# Side-chain replacements in a nanobody against an Arthrobacter inhibitor of cysteine peptidase

Target, inhibitor of cysteine peptidase from Arthrobacter: MPVHVITVKSGELFIIELPANPSTGYQWSVVDVPHALELVEEHFTPAITGTTAAGVPAAVGSGGIHTFNFMANGTGEVEIQFDLKRVWESEAIERRKFTVLVS

Starting nanobody, numbered sequentially: EVQLVESGGGLVQPGGSLRLSCAASGVTFGSNLMGWFRQAPGKGREFVATHLLISSSSRTNYADSVKGRFTISRDNAGNSVYLQMNSLRAEDTAVYYCLFAGIPTGGYGPQYQYWGQGTQVTVSS

All structures and binding effects described here were predicted by computation, and none was measured.

## L33→W, Y108→M and P110→S

Combining L33→W in CDR1 with Y108→M and P110→S in CDR3 put this variant far behind the starting design in the prediction. Y108 had hydrogen-bonded to target H4 and nestled against H4, I6, I16 and F98, whereas L33 and P110 only grazed the target. Losing the aromatic ring may have mattered, but no reliable complex emerged to show this.

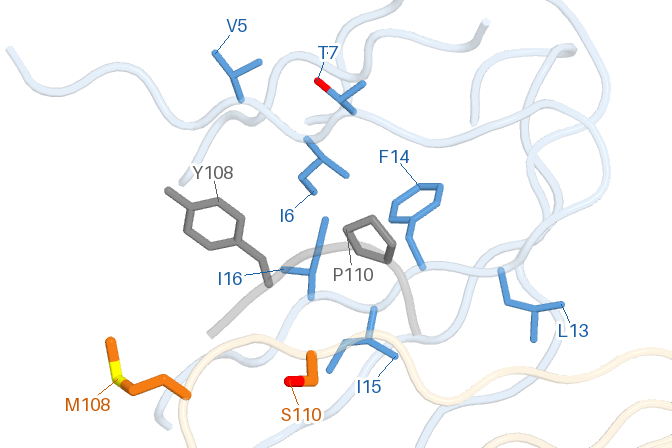
Y108→M and P110→S overlaid on the earlier pose near target I6, F14 and I16, with old side chains gray, new ones orange and target residues blue. Each close-up shows one of several predicted models, with close polar atoms joined by dashes; a bond that most other predictions lack is treated as absent in the text.

## T50→K, Y108→F and G109→I

T50→K in CDR2, with Y108→F and G109→I, came out far behind the current lead, still the starting design. G109 had formed a backbone hydrogen bond with target I15, a close approach that a branched side chain might obstruct. The variant's own contacts remained uncertain.

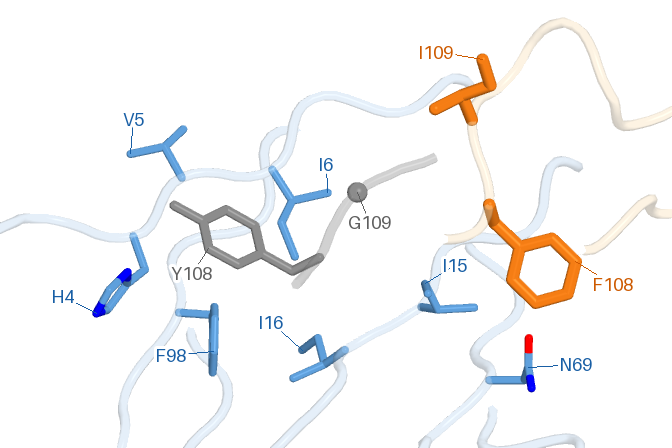
Y108→F and G109→I overlaid on the earlier pose near target H4, I15 and F98.

## G107→Y and P110→F

The prediction placed G107→Y with P110→F behind the current lead. The G107 backbone had bonded to target E17, while P110 made only glancing contacts. Added rings may have crowded CDR3, although the variant could not be positioned with confidence.

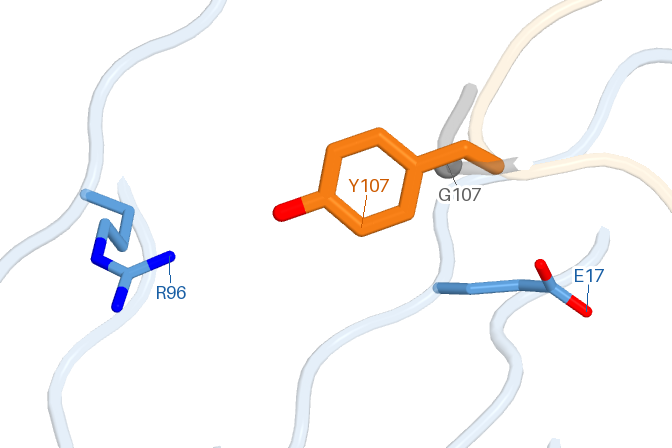
G107→Y beside target E17 and R96.

## P104→V, T105→K and Y108→L

The CDR3 replacements P104→V, T105→K and Y108→L fell far behind. P104 had rested on target I15, and T105 had brushed E17. No dependable pose resulted, but losing proline's rigidity or tyrosine's broad face could have contributed.

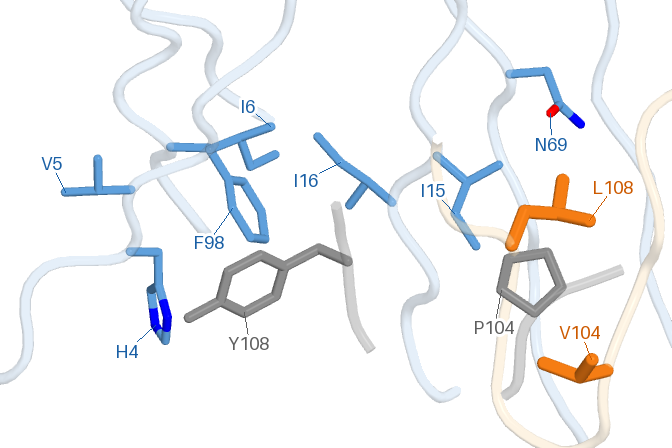
Y108→L and P104→V overlaid on the earlier pose near target I6, I15 and F98.

## L99→E and G106→P

Also far behind was L99→E with G106→P, both in CDR3. Glutamate brought charge where leucine had met hydrophobic target L13, and proline removed the amide hydrogen from a backbone that had bonded to E17. Either could explain why no convincing complex formed in the model.

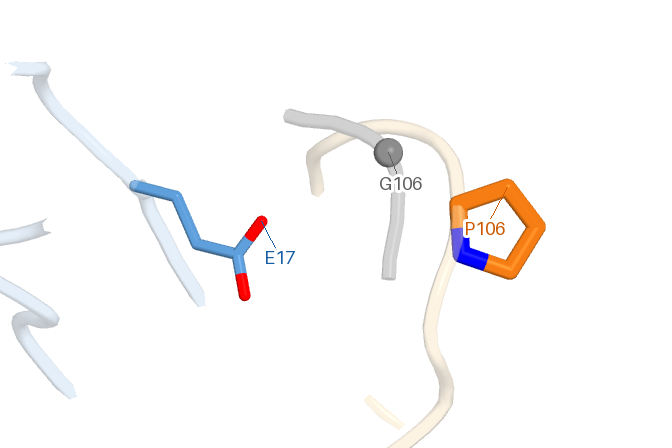
G106→P overlaid on the earlier pose beside target E17.

## L52→I, I54→V and P110→S

L52→I and I54→V in CDR2, together with P110→S, came out far behind. L52 had lain against target E41 and H43, and I54 against H43. The CDR2 changes were chemically mild, and without a trustworthy pose the size of the setback went unexplained.

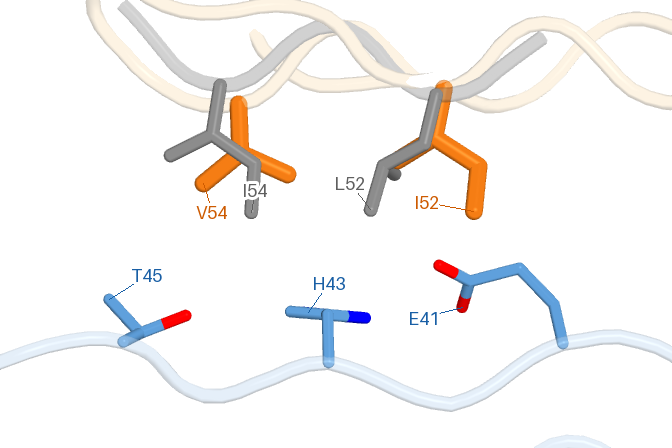
L52→I and I54→V overlaid on the earlier pose near target E41, H43 and T45.

## T50→K, Y108→D and P110→T

With T50→K, Y108→D and P110→T, the design trailed far behind. T50 had only skimmed target V40 and E41. Although the new contacts were unresolved, a short, charged aspartate probably suited the largely hydrophobic patch beneath Y108 poorly.

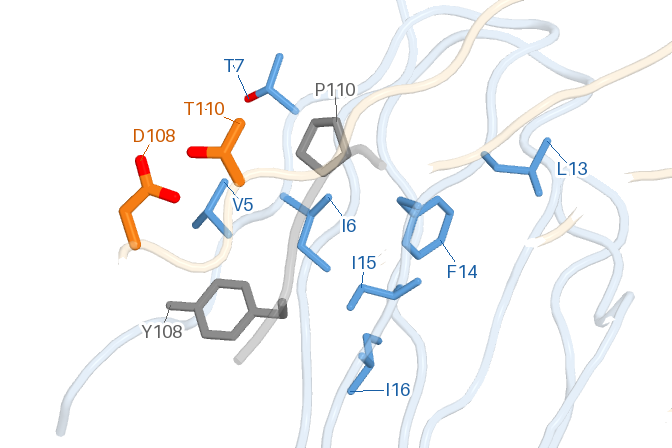
Y108→D and P110→T overlaid on the earlier pose near target I6, F14 and I16.

## G107→R and G109→P

G107→R and G109→P left the variant far behind in the prediction, with no credible pose. These glycines had paired with the target backbone at E17 and I15, respectively. Proline cannot donate a backbone hydrogen bond and may have disrupted that pairing.

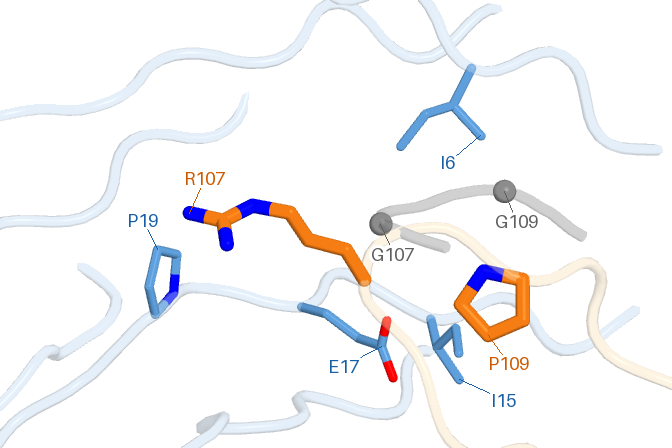
G107→R and G109→P near target I15, E17 and P19.

## I54→V and Y112→P

I54→V with Y112→P in CDR3 came out far ahead, and both were carried forward in the current lead. The shorter V54 only grazed target H43 and T45, and position 112 made no lasting contact before or after. P110 now leaned on target V8, while Q111 lost its backbone bond to target L13 and its packing against I15. Proline may have favorably reshaped CDR3, but neither replacement was tested alone, and the contacts did not fully explain the gain.

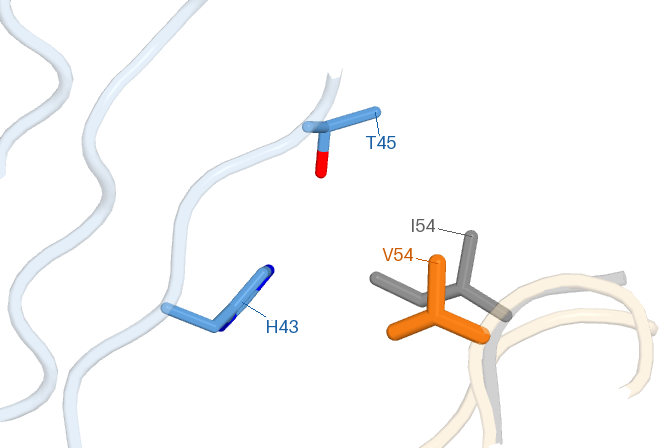
I54→V beside target H43 and T45.

## L52→S, S55→D and Q111→L

L52→S and S55→D in CDR2, plus Q111→L in CDR3, finished about level with the current lead and were not kept. S52 traded packing on target H43 for packing and a hydrogen bond at E41, while D55 brushed T45. L111 lost glutamine's bonds to target F14 and N69 but recovered the L13 backbone bond and I15 contact. Gains and losses may have cancelled.

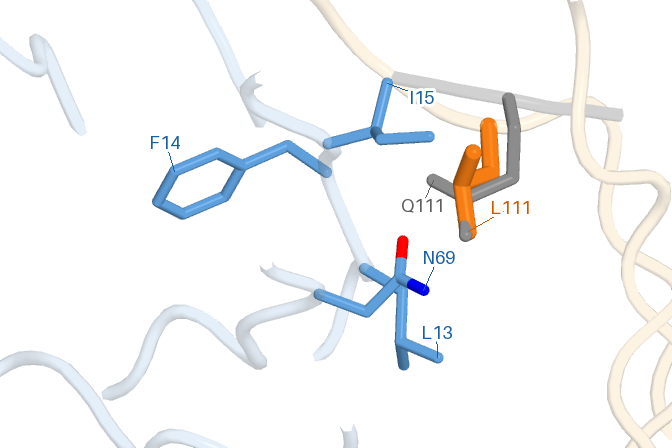
Q111→L among target L13, F14, I15 and N69.

## L52→S, S55→D and P104→T

When L52→S and S55→D were joined by P104→T, the variant fell behind. S52 again bonded to target E41, but T104 scarcely reached I15, where proline had rested. Q111 shifted its packing from target L13 and F14 to I15, and framework R45 lost its bond to target G11, suggesting a looser fit.

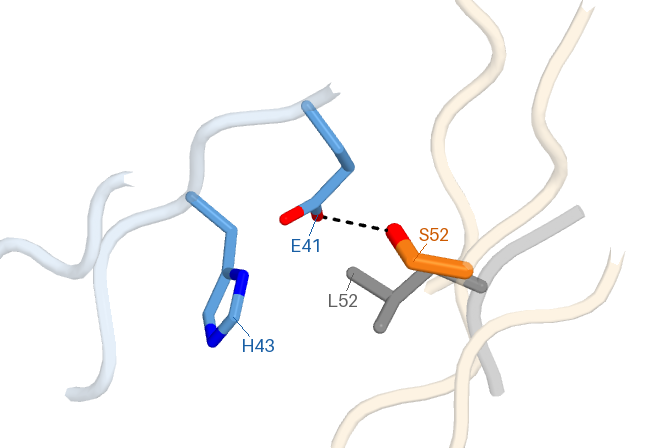
L52→S beside target E41 and H43.

## G107→Y, Y108→F and G109→T

The prediction put G107→Y, Y108→F and G109→T far behind, without a reliable pose. A ring survived at 108, but the flanking glycines that had paired with target E17 and I15 were gone. Larger residues may not have accommodated that backbone geometry.

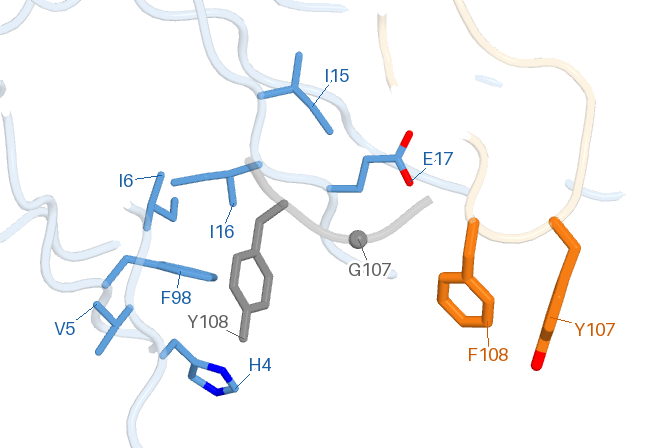
Y108→F and G107→Y overlaid on the earlier pose near target H4, E17 and F98.

## L52→Q, R59→F and Y108→G

L52→Q and R59→F in CDR2, with Y108→G, ended far behind. Q52 and F59 both lay against target H43, though arginine's bond to the E42 backbone disappeared. G108 gave up the contacts with target H4, I6, I16 and F98, and G106 and G107 lost their bonds to E17. The ring therefore seemed to anchor the adjacent loop.

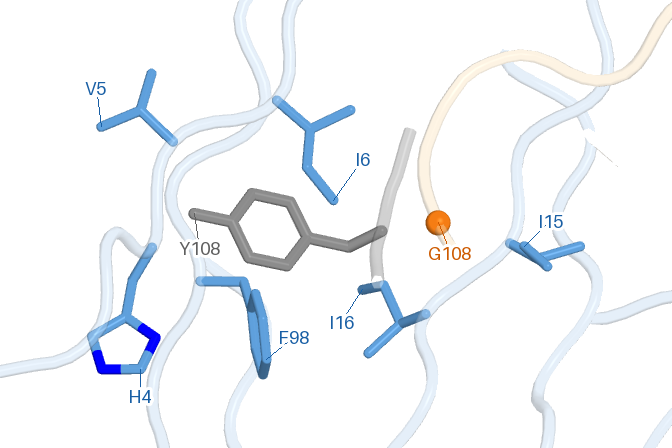
Y108→G near target H4, I6, I16 and F98.

## G106→T, G107→Y and Y108→F

The variant bearing G106→T, G107→Y and Y108→F came out behind. F108 preserved tyrosine's packing, and Y107 kept the backbone pairing with target E17 while reaching target T52 and V56. However, the other bonds from positions 106 and 107 to E17 vanished, as did Q111 packing on target L13 and F14, perhaps outweighing the additions.

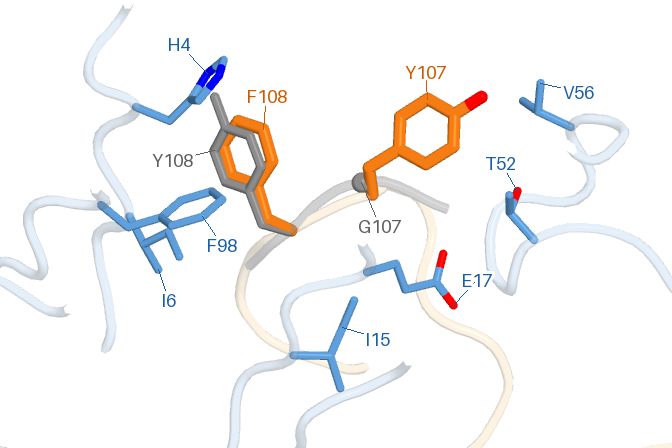
Y108→F and G107→Y near target E17, T52, V56 and F98.

## T105→V, G106→T and G109→K

T105→V, G106→T and G109→K dropped the design far behind. K109 formed a salt bridge with target E12, but backbone pairing at I15 and E17 was lost, and V105 and T106 touched the target only lightly. The charge pair apparently could not compensate.

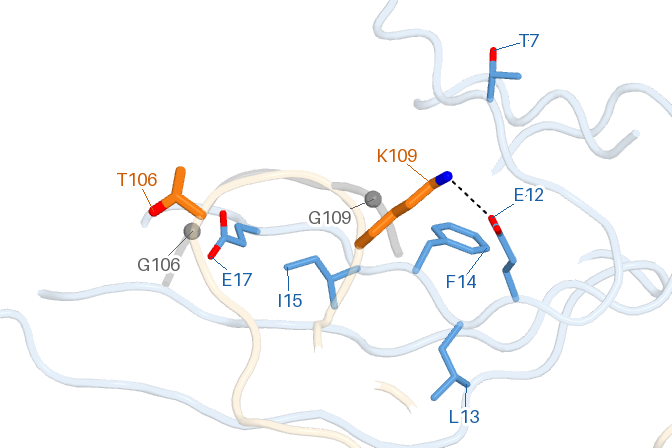
G109→K and G106→T near target E12, I15 and E17, with the old binder overlaid on the new pose.

## L52→H, R59→M and P110→I

Together, L52→H, R59→M and P110→I landed far behind. H52 added a hydrogen bond to target H43, and I110 maintained contact with V8, but M59 lost the bond to the E42 backbone. That loss may have contributed, along with those of the R45 bond to target G11 and Q111 packing on L13 and F14.

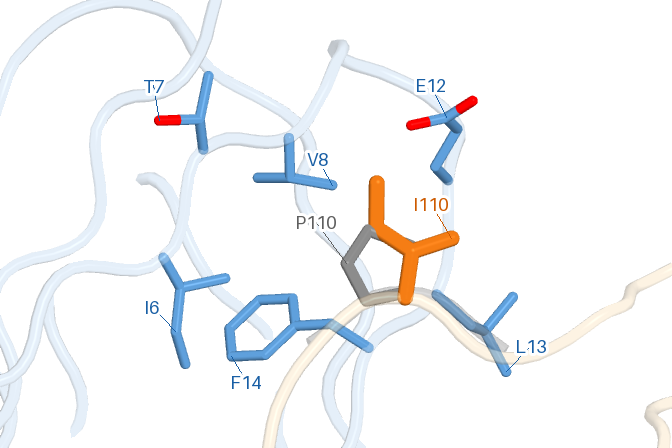
P110→I near target I6, V8 and F14.

## L33→P, P104→L and G106→F

L33→P, P104→L and G106→F came out far behind in the prediction. In the current lead, these positions had engaged target E41, I15 and E17, respectively. The replacements may have distorted CDR1 or CDR3, but the modelled complex was too uncertain to tell.

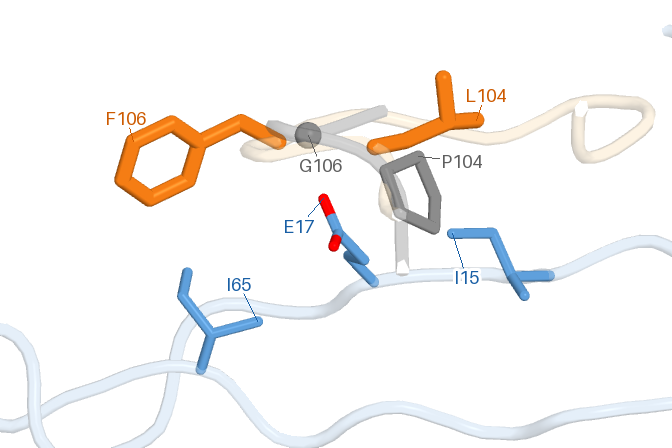
G106→F and P104→L near target I15, E17 and I65.

## V54→Y, Y108→I and G109→V

The combination of V54→Y, Y108→I and G109→V finished far behind. Y54 reached target T45, but I108 left tyrosine's hydrophobic patch, and V109 touched target I15 without the backbone bond. G107 also lost its pairing with target E17, suggesting that the loop had slipped.

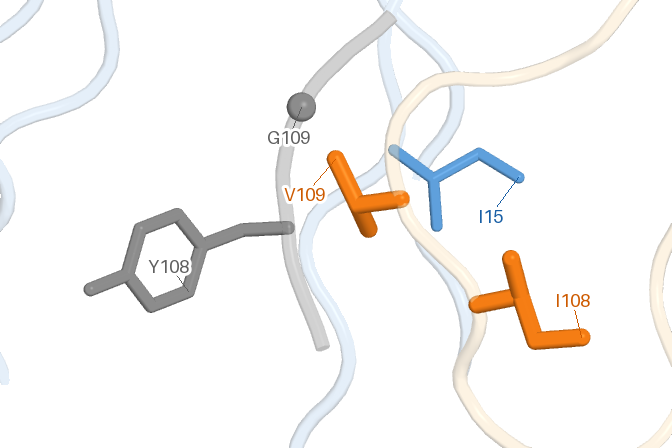
Y108→I and G109→V beside target I15, with the old binder overlaid on the new pose.

## S55→D, I103→L and P104→T

S55→D, with I103→L and P104→T in CDR3, came out ahead and became the current lead. T104 exchanged proline's packing on target I15 for a hydrogen bond to E17, whose carboxylate suits a hydroxyl partner. L103 lightly touched target I15, E17, H43 and T67, whereas I103 had made no persistent contact; position 55 stayed uninvolved. S55→D and P104→T had fallen behind alongside L52→S, so retaining L52, introducing L103 or both probably made the difference.

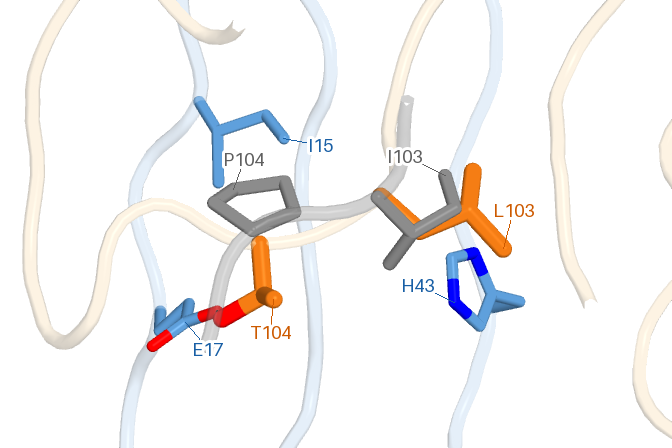
I103→L and P104→T near target I15, E17 and H43.

## The resulting design and the target's preferences

The best design carried I54→V, S55→D, I103→L, P104→T and Y112→P. It came out far ahead of the start, with a confidently predicted interface.

Final sequence: EVQLVESGGGLVQPGGSLRLSCAASGVTFGSNLMGWFRQAPGKGREFVATHLLVDSSSRTNYADSVKGRFTISRDNAGNSVYLQMNSLRAEDTAVYYCLFAGLTTGGYGPQPQYWGQGTQVTVSS

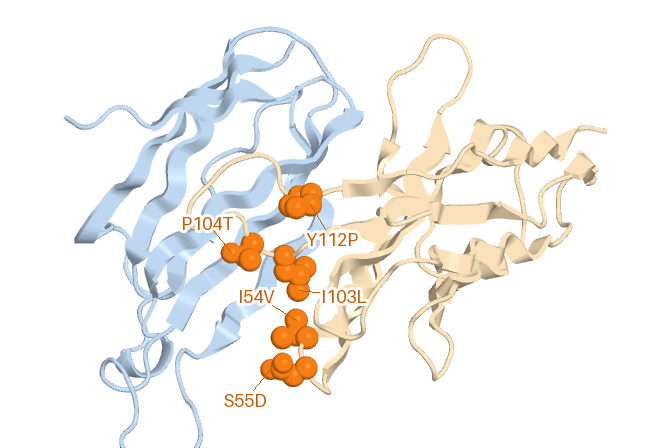
The final complex, with the target pale blue, the binder pale orange and side chains differing from the start as orange spheres.

The predictions favored a CDR3 that paired its backbone with target I15 and E17 through glycines at 109 and 107, while an aromatic ring at 108 covered target H4, I6, I16 and F98. Nearby, P110 met target V8, T104 bonded to E17, and Q111 and Q113 lay along target E12 to I15. Proline at 112 accompanied the largest gain without steadily touching the target.

Elsewhere, the favored design kept hydrophobic F37, F47, L99 and W115 over the surface formed by target L13, V40 and M71, with L52 against E41 and H43. Polar R45, T50, R59 and N61 bonded to the target backbone. Several of these positions were never varied, and replacements always came in groups, so individual preferences remained inferences. On that evidence, the predictions favored avoiding a nonaromatic residue at 108, larger residues at 106, 107 or 109, charge at 99 and the loss of R59.